Side-chain preferences of a nanobody modelled against a DUF861 protein

The surface covered by the binder consisted mainly of β-strands, with adjoining loops and a little helix, and mixed aromatic and aliphatic side chains with charged ones. It belonged to a DUF861 domain-containing protein from Rhodanobacteraceae. All structures and binding effects described here were computational predictions, not measurements.

Target sequence: MPNTLNFANNSVEPETDHPRPDRLLKGNPKRTTWLHYQNPTGEVFAGVWSCEVGAWRIEMGEREDEHFFVTEGACVLTGDDGTAVSCKAGESLVIPAGFKGVFEVTEPLTKHFMIVDRAG

Starting nanobody (VHH): QVQLQESGGGLVQAGGSLRLSCTYSGQIEPLMIIGWFRQAPGKERETVATIIVSLGSTQYADAVKGRFTISRDNAKDTVYLEMNSLKPEDTAVYYCASWSIGSFGSFERNWGQGTQVTVSS

Co-folded model of the target and the binder:
Amino acid sequence: MPNTLNFANNSVEPETDHPRPDRLLKGNPKRTTWLHYQNPTGEVFAGVWSCEVGAWRIEMGEREDEHFFVTEGACVLTGDDGTAVSCKAGESLVIPAGFKGVFEVTEPLTKHFMIVDRAG
Amino acid sequence: QVQLQESGGGLVQAGGSLRLSCTYSGQIEPLMIIGWFRQAPGKERETVATIIVSLGSTQYADAVKGRFTISRDNAKDTVYLEMNSLKPEDTAVYYCASWSIGSFGSFERNWGQGTQVTVSS
């Protein structure tokens, strides 16, 4: 029987990285990911992520959406059309499938995320 | 960029087994996923199995559960697909691909060249 999961009661080893050099725009921010949950079909991922100040290009898949809630810090997502949307502590953002643009962390950020990648 | 090379395809009798290999090289992104996909003649490419390389977490299509196993050998930078109890409907070109999750990297998959698997009755 599957049970509910409280991240506070779930110990996972974090994984760290930096943006790919060919996508990097500002800084070289260290990013840290705690992947707490993946559903049985491998389509749903949830966890916690932190990132130093910096910016890099992102391209979401055609079937890949992300919701996140910011607990610390601030970011700005700027689409290829130039439209910028900010998100700061206490706020949520959806990065919709197919989005192409820039993810900029303007204050060291922690977010709780859920990513849905529908099988394709 | 991650570069992928498949091997291990071939002809096998129904009920037999094969092991496919996907060797990867280049810059490894966090939470990189390696997946096996297949495309039979006249059909769309479909997901067979995936693994998150750093974590070992796996997923399988319903049609292959219990018969196929995806696994990793991080010392060899290789992901395997062990295919048992093969059926003629498993006949397809099998591809490996890599990508990473969400805003951490590019969604665009890097594809291998493919390897033919043919299961005769």
């Amino acid at each position: 029987m599957p049970n509910t999961l409280n991240f506070a009661n779930n110990s996972v080893e974090p994984e760290t990285d930096h943006p790919r050099p060919d996508r990097l725009l500002k800084g070289n921010p260290k990013r840290t990911t705690w992947l707490h949950y993946q559903n049985p079909t491998g389509e749903v991922f949830a966890g916690v992520w932190s990132c130093e100040v910096g910016a890099w290009r992102i391209e979401m898949g055609e079937r890949e959406d992300e919701h996140f809630f910011v607990t610390e810090g601030a970011c700005v997502l700027t689409g290829d059309d130039g439209t910028a949307v900010s998100c700061k502590a206490g706020e949520s953002l959806v990065i919709p499938a197919g989005f192409k643009g820039v993810f900029e962390v303007t204050e060291p950020l922690t977010k709780h995320f859920m990513i849905v990648d529908r099988a394709g | 960029q991650v570069q992928l090379q498949e091997s291990g395809g071939g002809l096998v009798q129904a009920g037999g087994s094969l092991r496919l290999s996907c060797t990867y090289s280049g810059q490894i992104e966090p939470l990189m996923i390696i997946g096996w996909f297949r495309q039979a003649p006249g059909k769309e490419r479909e997901t067979v199995a995936t693994i998150i390389v750093s974590l070992g977490s796996t997923q399988y299509a319903d049609a292959v559960k219990g018969r196929f196993t995806i696994s990793r050998d991080n010392a060899k930078d290789t992901v395997y697909l062990e295919m048992n109890s093969l059926k003629p409907e498993d006949t397809a070109v099998y591809y490996c691909a890599s990508w990473s999750i969400g805003s951490f990297g590019s969604f665009e998959r890097n594809w291998g060249q493919g390897t033919q698997v043919t299961v005769s009755s």

Residues were numbered sequentially along each chain, not by an antibody scheme. Every edit was made in the binder, and each mutant was built from and compared with the incumbent, the best design up to that point.

1. The edit I101→V shortened a CDR3 side chain whose contacts were unknown, since the starting design had no reliable pose. It yielded a binder predicted to grip the target more firmly, and this became the incumbent. V101 rested against target L35 and F45, suggesting that a compact branched side chain suited this hydrophobic patch.

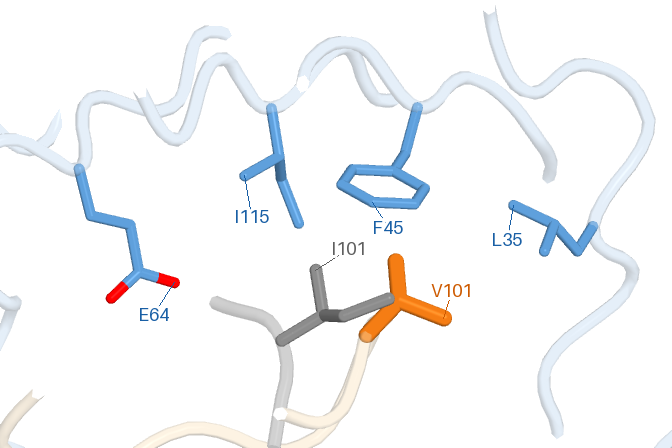
I101→V beside target L35, F45, E64 and I115, with the old side chain gray, the new one orange and target residues blue. The close-ups each come from a single predicted structure, whose polar contacts are dashed; only those that persist from model to model count as bonds in the text.

2. W99→R replaced a CDR3 tryptophan that lay against target G42 and F45. The computed call was worse, and the edit was set aside. The mutant could not be placed with confidence, so in this background the pose may have depended on the aromatic packing.

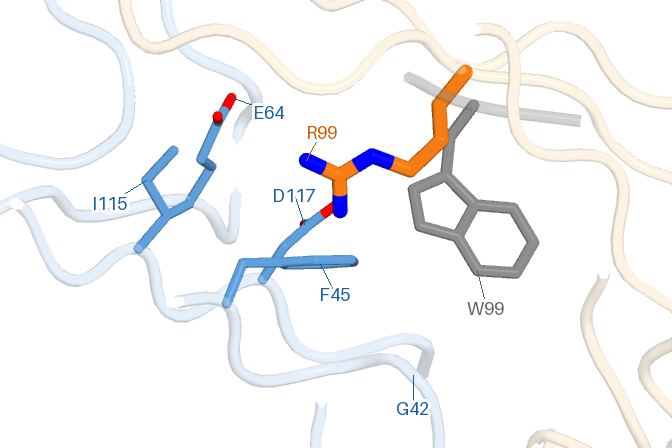
W99→R with target G42, F45, E64, I115 and D117.

3. L31→H + L55→Q + F104→S altered all three CDRs. L31 had packed against target E15 and T33, L55 had grazed E15, and F104 had met W49 while its backbone hydrogen-bonded to R23. With these edits applied, predicted binding was enhanced, and all were retained. In a shifted pose, H31 added a backbone hydrogen bond to target E15 and packing on L35, Q55 bonded to E15 and the E13 backbone, and S104 bonded to E66 and K111. Polar side chains plausibly suited these charged surroundings, although no edit could be credited individually.

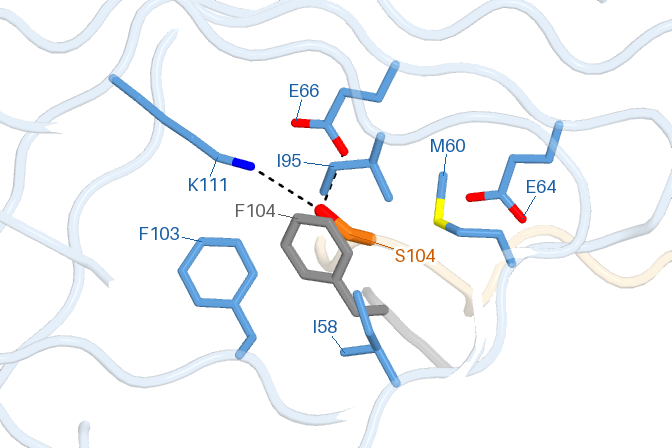
F104→S with target I58, M60, E64, E66, F103 and K111.

4. In P30→Y + Q59→Y + S103→E, the outgoing proline had packed on target D17, the glutamine had bonded to the Q38 backbone, and the serine to R31. Against the target, the combination made for a far worse predicted binder and was dropped. Both tyrosines made only glancing contact. E103 formed salt bridges with target R23 and R31 but sat near the like-charged D17. The new ion pairs apparently could not offset the weakened contacts.

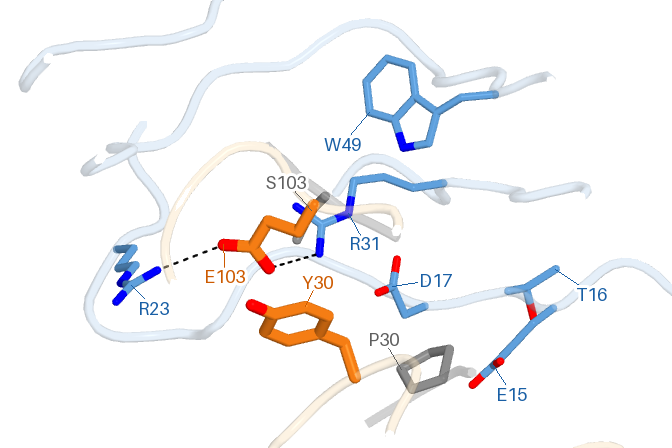
S103→E and P30→Y with target E15, D17, R23, R31 and W49.

5. S106→D put a carboxylate on a CDR3 residue that had only brushed target E64. Carrying it, the binder was expected to attach more firmly, and it became the incumbent. D106 formed salt bridges with target R23 and R31, while binder S103 gained a hydrogen bond to target W49. From this position, attraction to the arginines presumably outweighed repulsion from nearby target D17.

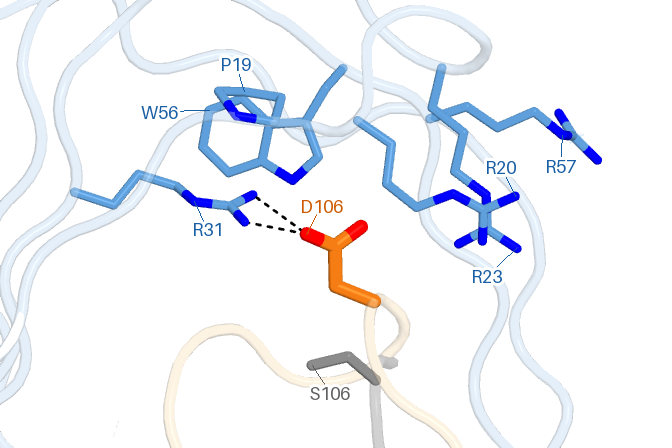
S106→D with target R20, R23, R31 and W56.

6. G102→I + R109→K changed two CDR3 residues. G102 had lightly touched target T33, W49 and I115, while R109 had bonded to the G42 and D117 backbones and packed on A119. The pair yielded a binder predicted to grip far less firmly and was discarded. I102 scarcely reached target I115, and K109 made only a salt bridge with D117. Lysine may have been unable to reproduce arginine's spread of hydrogen bonds, though losing the flexible glycine could also have mattered.

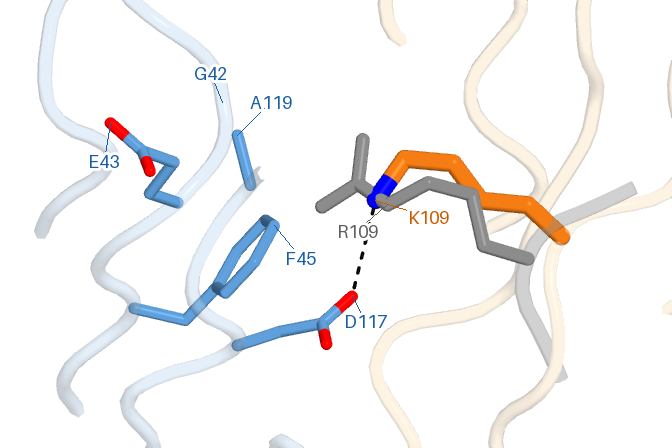
R109→K with target G42, E43, F45, D117 and A119.

7. S54→N + Q59→L + G105→Q edited CDR2 and CDR3. S54 had bonded to target E15, Q59 to the Q38 backbone, and G105, through its main chain, to R23, E59 and E64. The computed call was far worse, leaving the incumbent in place. N54 hardly met target E15, L59 packed on Q38 and P40, and Q105 bonded only to E64. Hydrogen bonds were lost at every edited site, a likely cost that could not be apportioned.

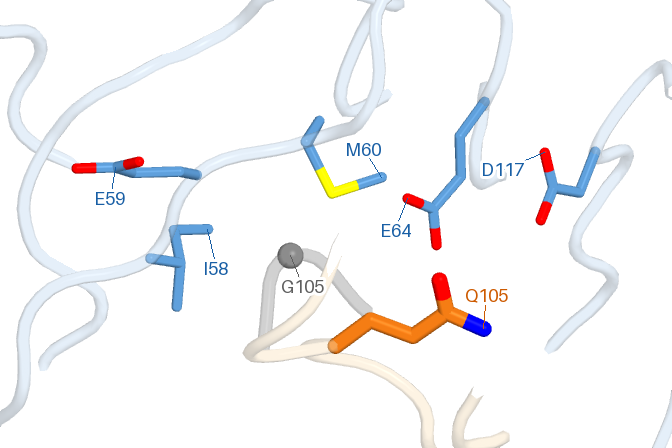
G105→Q with target I58, E59, M60 and E64.

8. S103→R lengthened a serine that had hydrogen-bonded to target R31 and W49. With this edit applied, modelled binding was reduced, and serine stayed. R103 found no stable partner, and binder S104 lost its hold on target M60 and E66. A long cation probably fitted poorly beside target R31 and disturbed the loop.

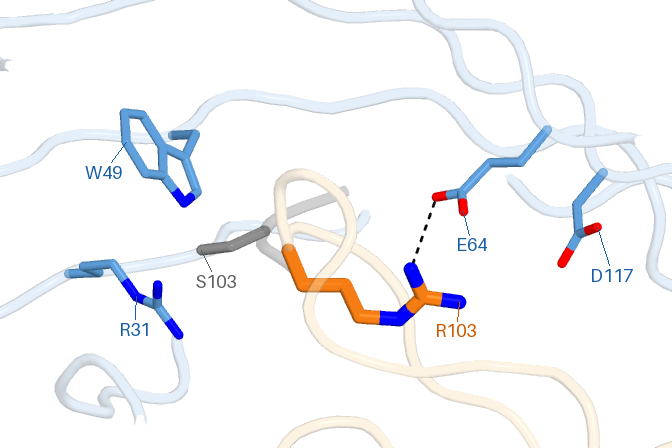
S103→R with target R31, W49, E64 and D117.

9. G102→K + S103→T + G105→N remodelled the CDR3 stretch in which G102 had skimmed the target, S103 had bonded to target R31 and W49, and G105 had made main-chain bonds. It made for a worse predicted binder and was not kept. K102 paired with target D17 but approached R31, T103 packed on W49 and F113 and bonded to E66 and K111, and N105 touched the target only loosely. The lost main-chain bonds or the charge repulsion may have outweighed the threonine's gains.

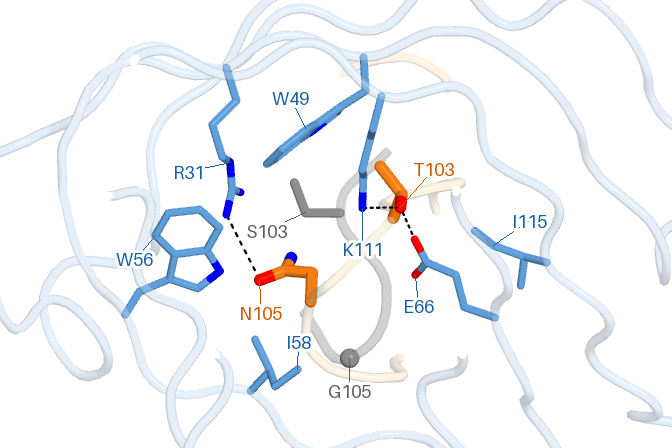
S103→T and G105→N with target R31, W49, W56, E66 and K111.

10. P30→K exchanged the CDR1 proline that rested on target D17. Carrying it, the binder was expected to attach far less firmly, so proline was retained. Despite the acidic surroundings, K30 formed no salt bridge and merely grazed target E15 and T16. As with tyrosine earlier, the proline's packing was lost, and perhaps its restraint on the loop as well.

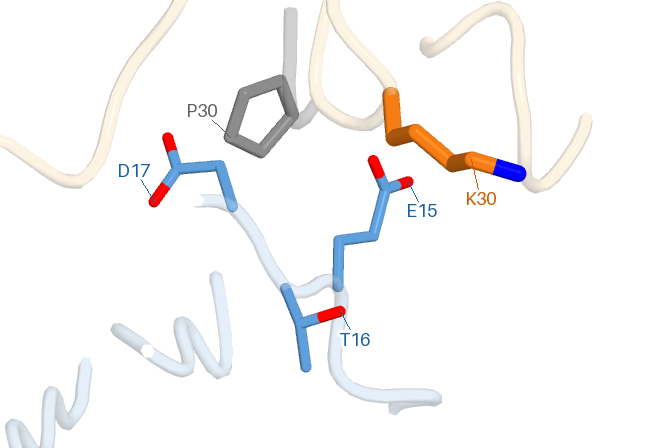
P30→K with target E15, T16 and D17.

11. S103→D + G105→E placed acids where the serine had bonded to target R31 and W49 and the glycine to R23, E59 and E64. This yielded a binder predicted to grip less firmly, and it was rejected. The pose moved, with D103 pairing with target K111 but lying near E66, and E105 pairing with R31. The added salt bridges seemingly did not repay that repulsion and the loss of the glycine's main-chain bonds.

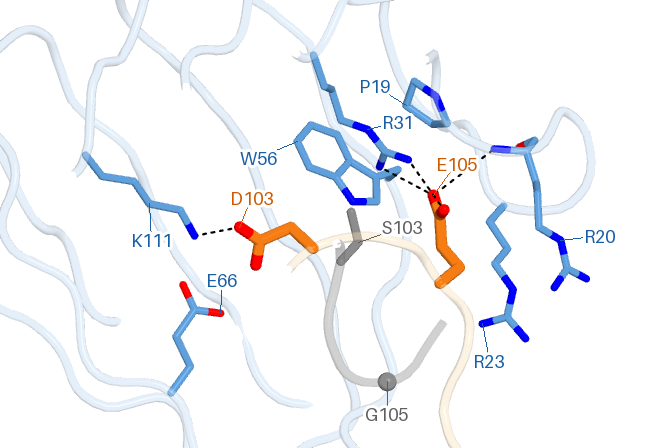
G105→E and S103→D with target R20, R23, R31, E66 and K111, the old binder laid onto the new pose.

12. S103→Q + S104→W enlarged adjacent serines, the first bonded to target R31 and W49, the second bonded to E66 and packed against M60 and I115. The computed call was far worse, and neither edit was kept. In a displaced pose, Q103 lay on target W49, F113 and I115, and W104 on T33 and F113, while binder G105 lost its bond to target E64. The extra bulk probably forced the loop out of its seat.

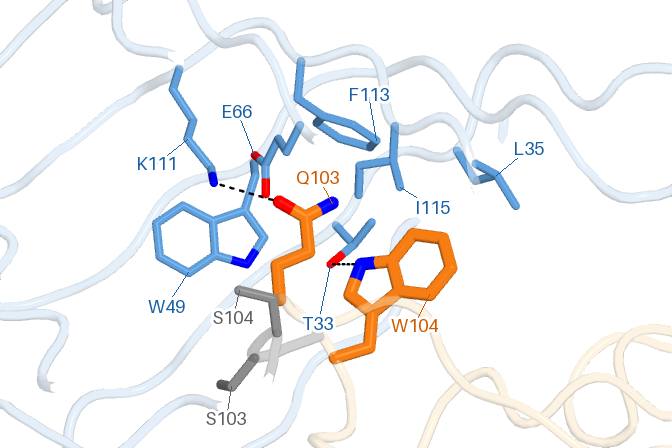
S104→W and S103→Q with target T33, W49, E66, F113 and I115, the old binder laid onto the new pose.

13. W99→R was made in the current incumbent, where the tryptophan bonded to target Q38 and packed on G42 and F45. With it applied, predicted binding was enhanced, and the mutant took over as incumbent. R99 still packed on target F45 and added salt bridges to E64 and D117. The contrast with mutant 2 suggested that arginine could exploit these acids only once the intervening edits had settled the pose.

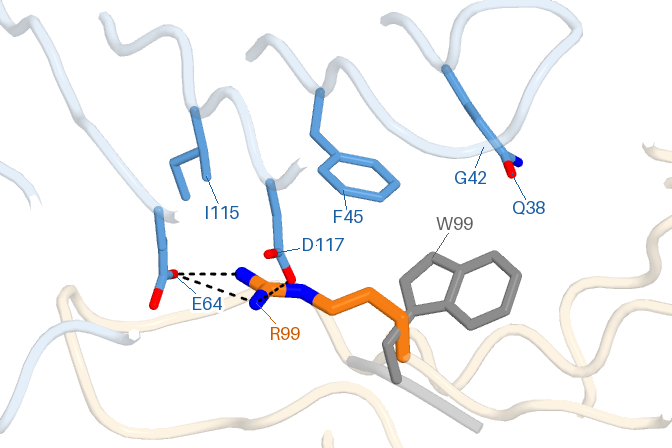
W99→R with target Q38, G42, F45, E64 and D117.

14. H31→Y replaced a CDR1 histidine that packed on target E15, T33 and L35, bonding to E15 through its main chain and to the E13 backbone through its ring. It made for a worse predicted binder, and histidine remained. Y31 preserved these contacts except the bond to target E13, and binder V101 lost contact with target F113. The smaller, polar imidazole apparently fitted this edge better.

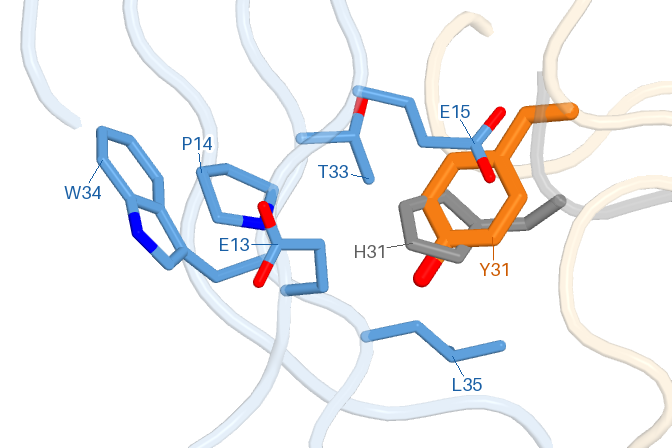
H31→Y with target E13, E15, T33 and L35.

15. H31→K + Q59→H + F107→R changed that same histidine, a glutamine then only skirting target Q38, N39 and P40, and a phenylalanine loosely touching D17 and E64. Carrying these edits, the binder was expected to attach far less firmly, and none was adopted. K31 kept only packing on target E15, H59 lay against Q38, and R107 came close to the like-charged R31. Either the lost histidine contacts or the repulsion could have been responsible.

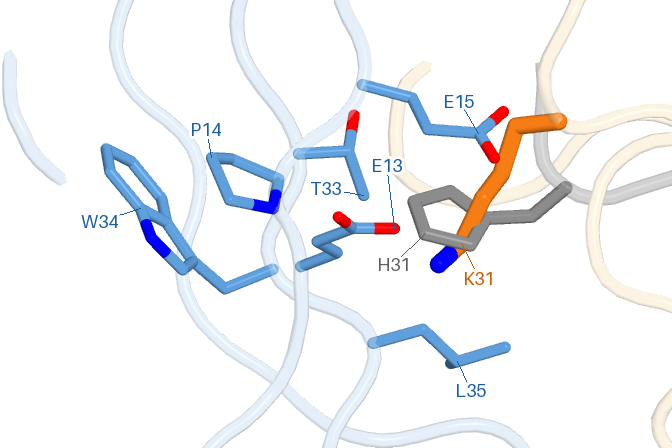
H31→K with target E13, E15, T33 and L35.

16. I34→V + S103→G trimmed a CDR1 residue without steady target contact and a serine that bonded to target R31 and packed on R31 and W49. The pair yielded a binder predicted to grip more firmly, and both edits were carried forward. V34 also made no steady contact, while the G103 backbone bonded to target K111. Glycine may have let the loop settle closer, consistent with the poorer showing of every mutant with a residue larger than serine here, but a contribution from V34 could not be excluded.

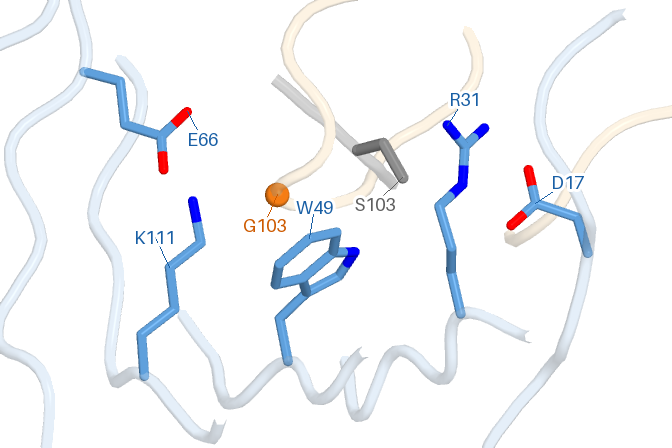
S103→G with target D17, R31, W49, E66 and K111.

17. R109→L replaced an arginine that bonded to the target G42 and D117 backbones, formed a salt bridge with D117 and packed on A119. The computed call was far worse, and arginine was retained. No dependable pose emerged. Together with the earlier lysine mutant, this suggested that the guanidinium group anchored this end of the interface.

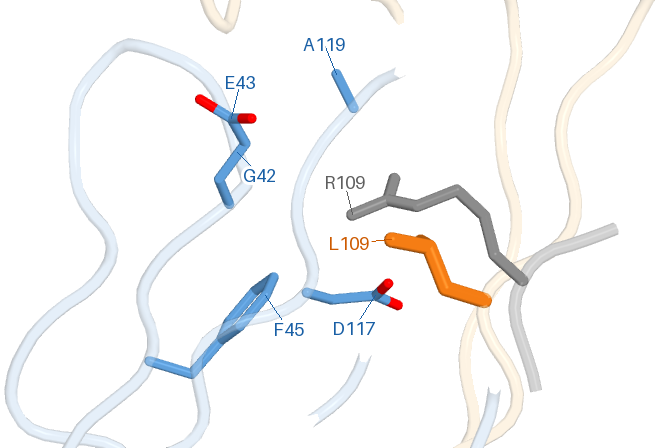
R109→L with target G42, E43, F45, D117 and A119.

The best design overall was mutant 16, carrying L31→H + I34→V + L55→Q + W99→R + I101→V + S103→G + F104→S + S106→D. It had a confidently modelled interface and was predicted to bind far better than the start.

Final sequence: QVQLQESGGGLVQAGGSLRLSCTYSGQIEPHMIVGWFRQAPGKERETVATIIVSQGSTQYADAVKGRFTISRDNAKDTVYLEMNSLKPEDTAVYYCASRSVGGSGDFERNWGQGTQVTVSS

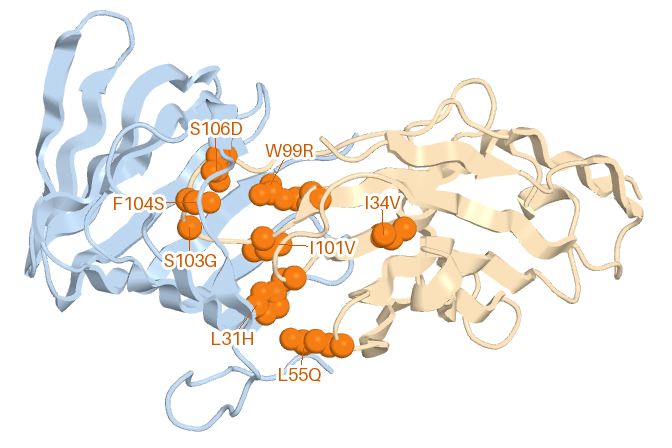
The final complex, with the target pale blue, the binder pale orange and side chains differing from the start as orange spheres.

The predictions favored a binder whose CDR3 matched the target's charges on either side of a hydrophobic patch. Binder V101 covered target L35, F45 and F113. Binder R109 held target G42 and D117 and, once the other edits were present, binder R99 paired with target E64 and D117. Binder D106, E108 and E29 met the basic cluster of target R20, R23 and R31. Between these anchors, the predictions favored small residues at binder positions 102 to 105, several of which bonded through their backbones. Around target E13, E15 and D17, they favored binder P30 for packing and H31, S54 and Q55 for hydrogen bonding. Best avoided were bulk in the CDR3 tip, cations beside target R31, and replacement of binder P30, H31 or R109. Mutants lacking binder Q59 also fared poorly, though always alongside other edits, and a new salt bridge was not in itself enough to improve predicted binding.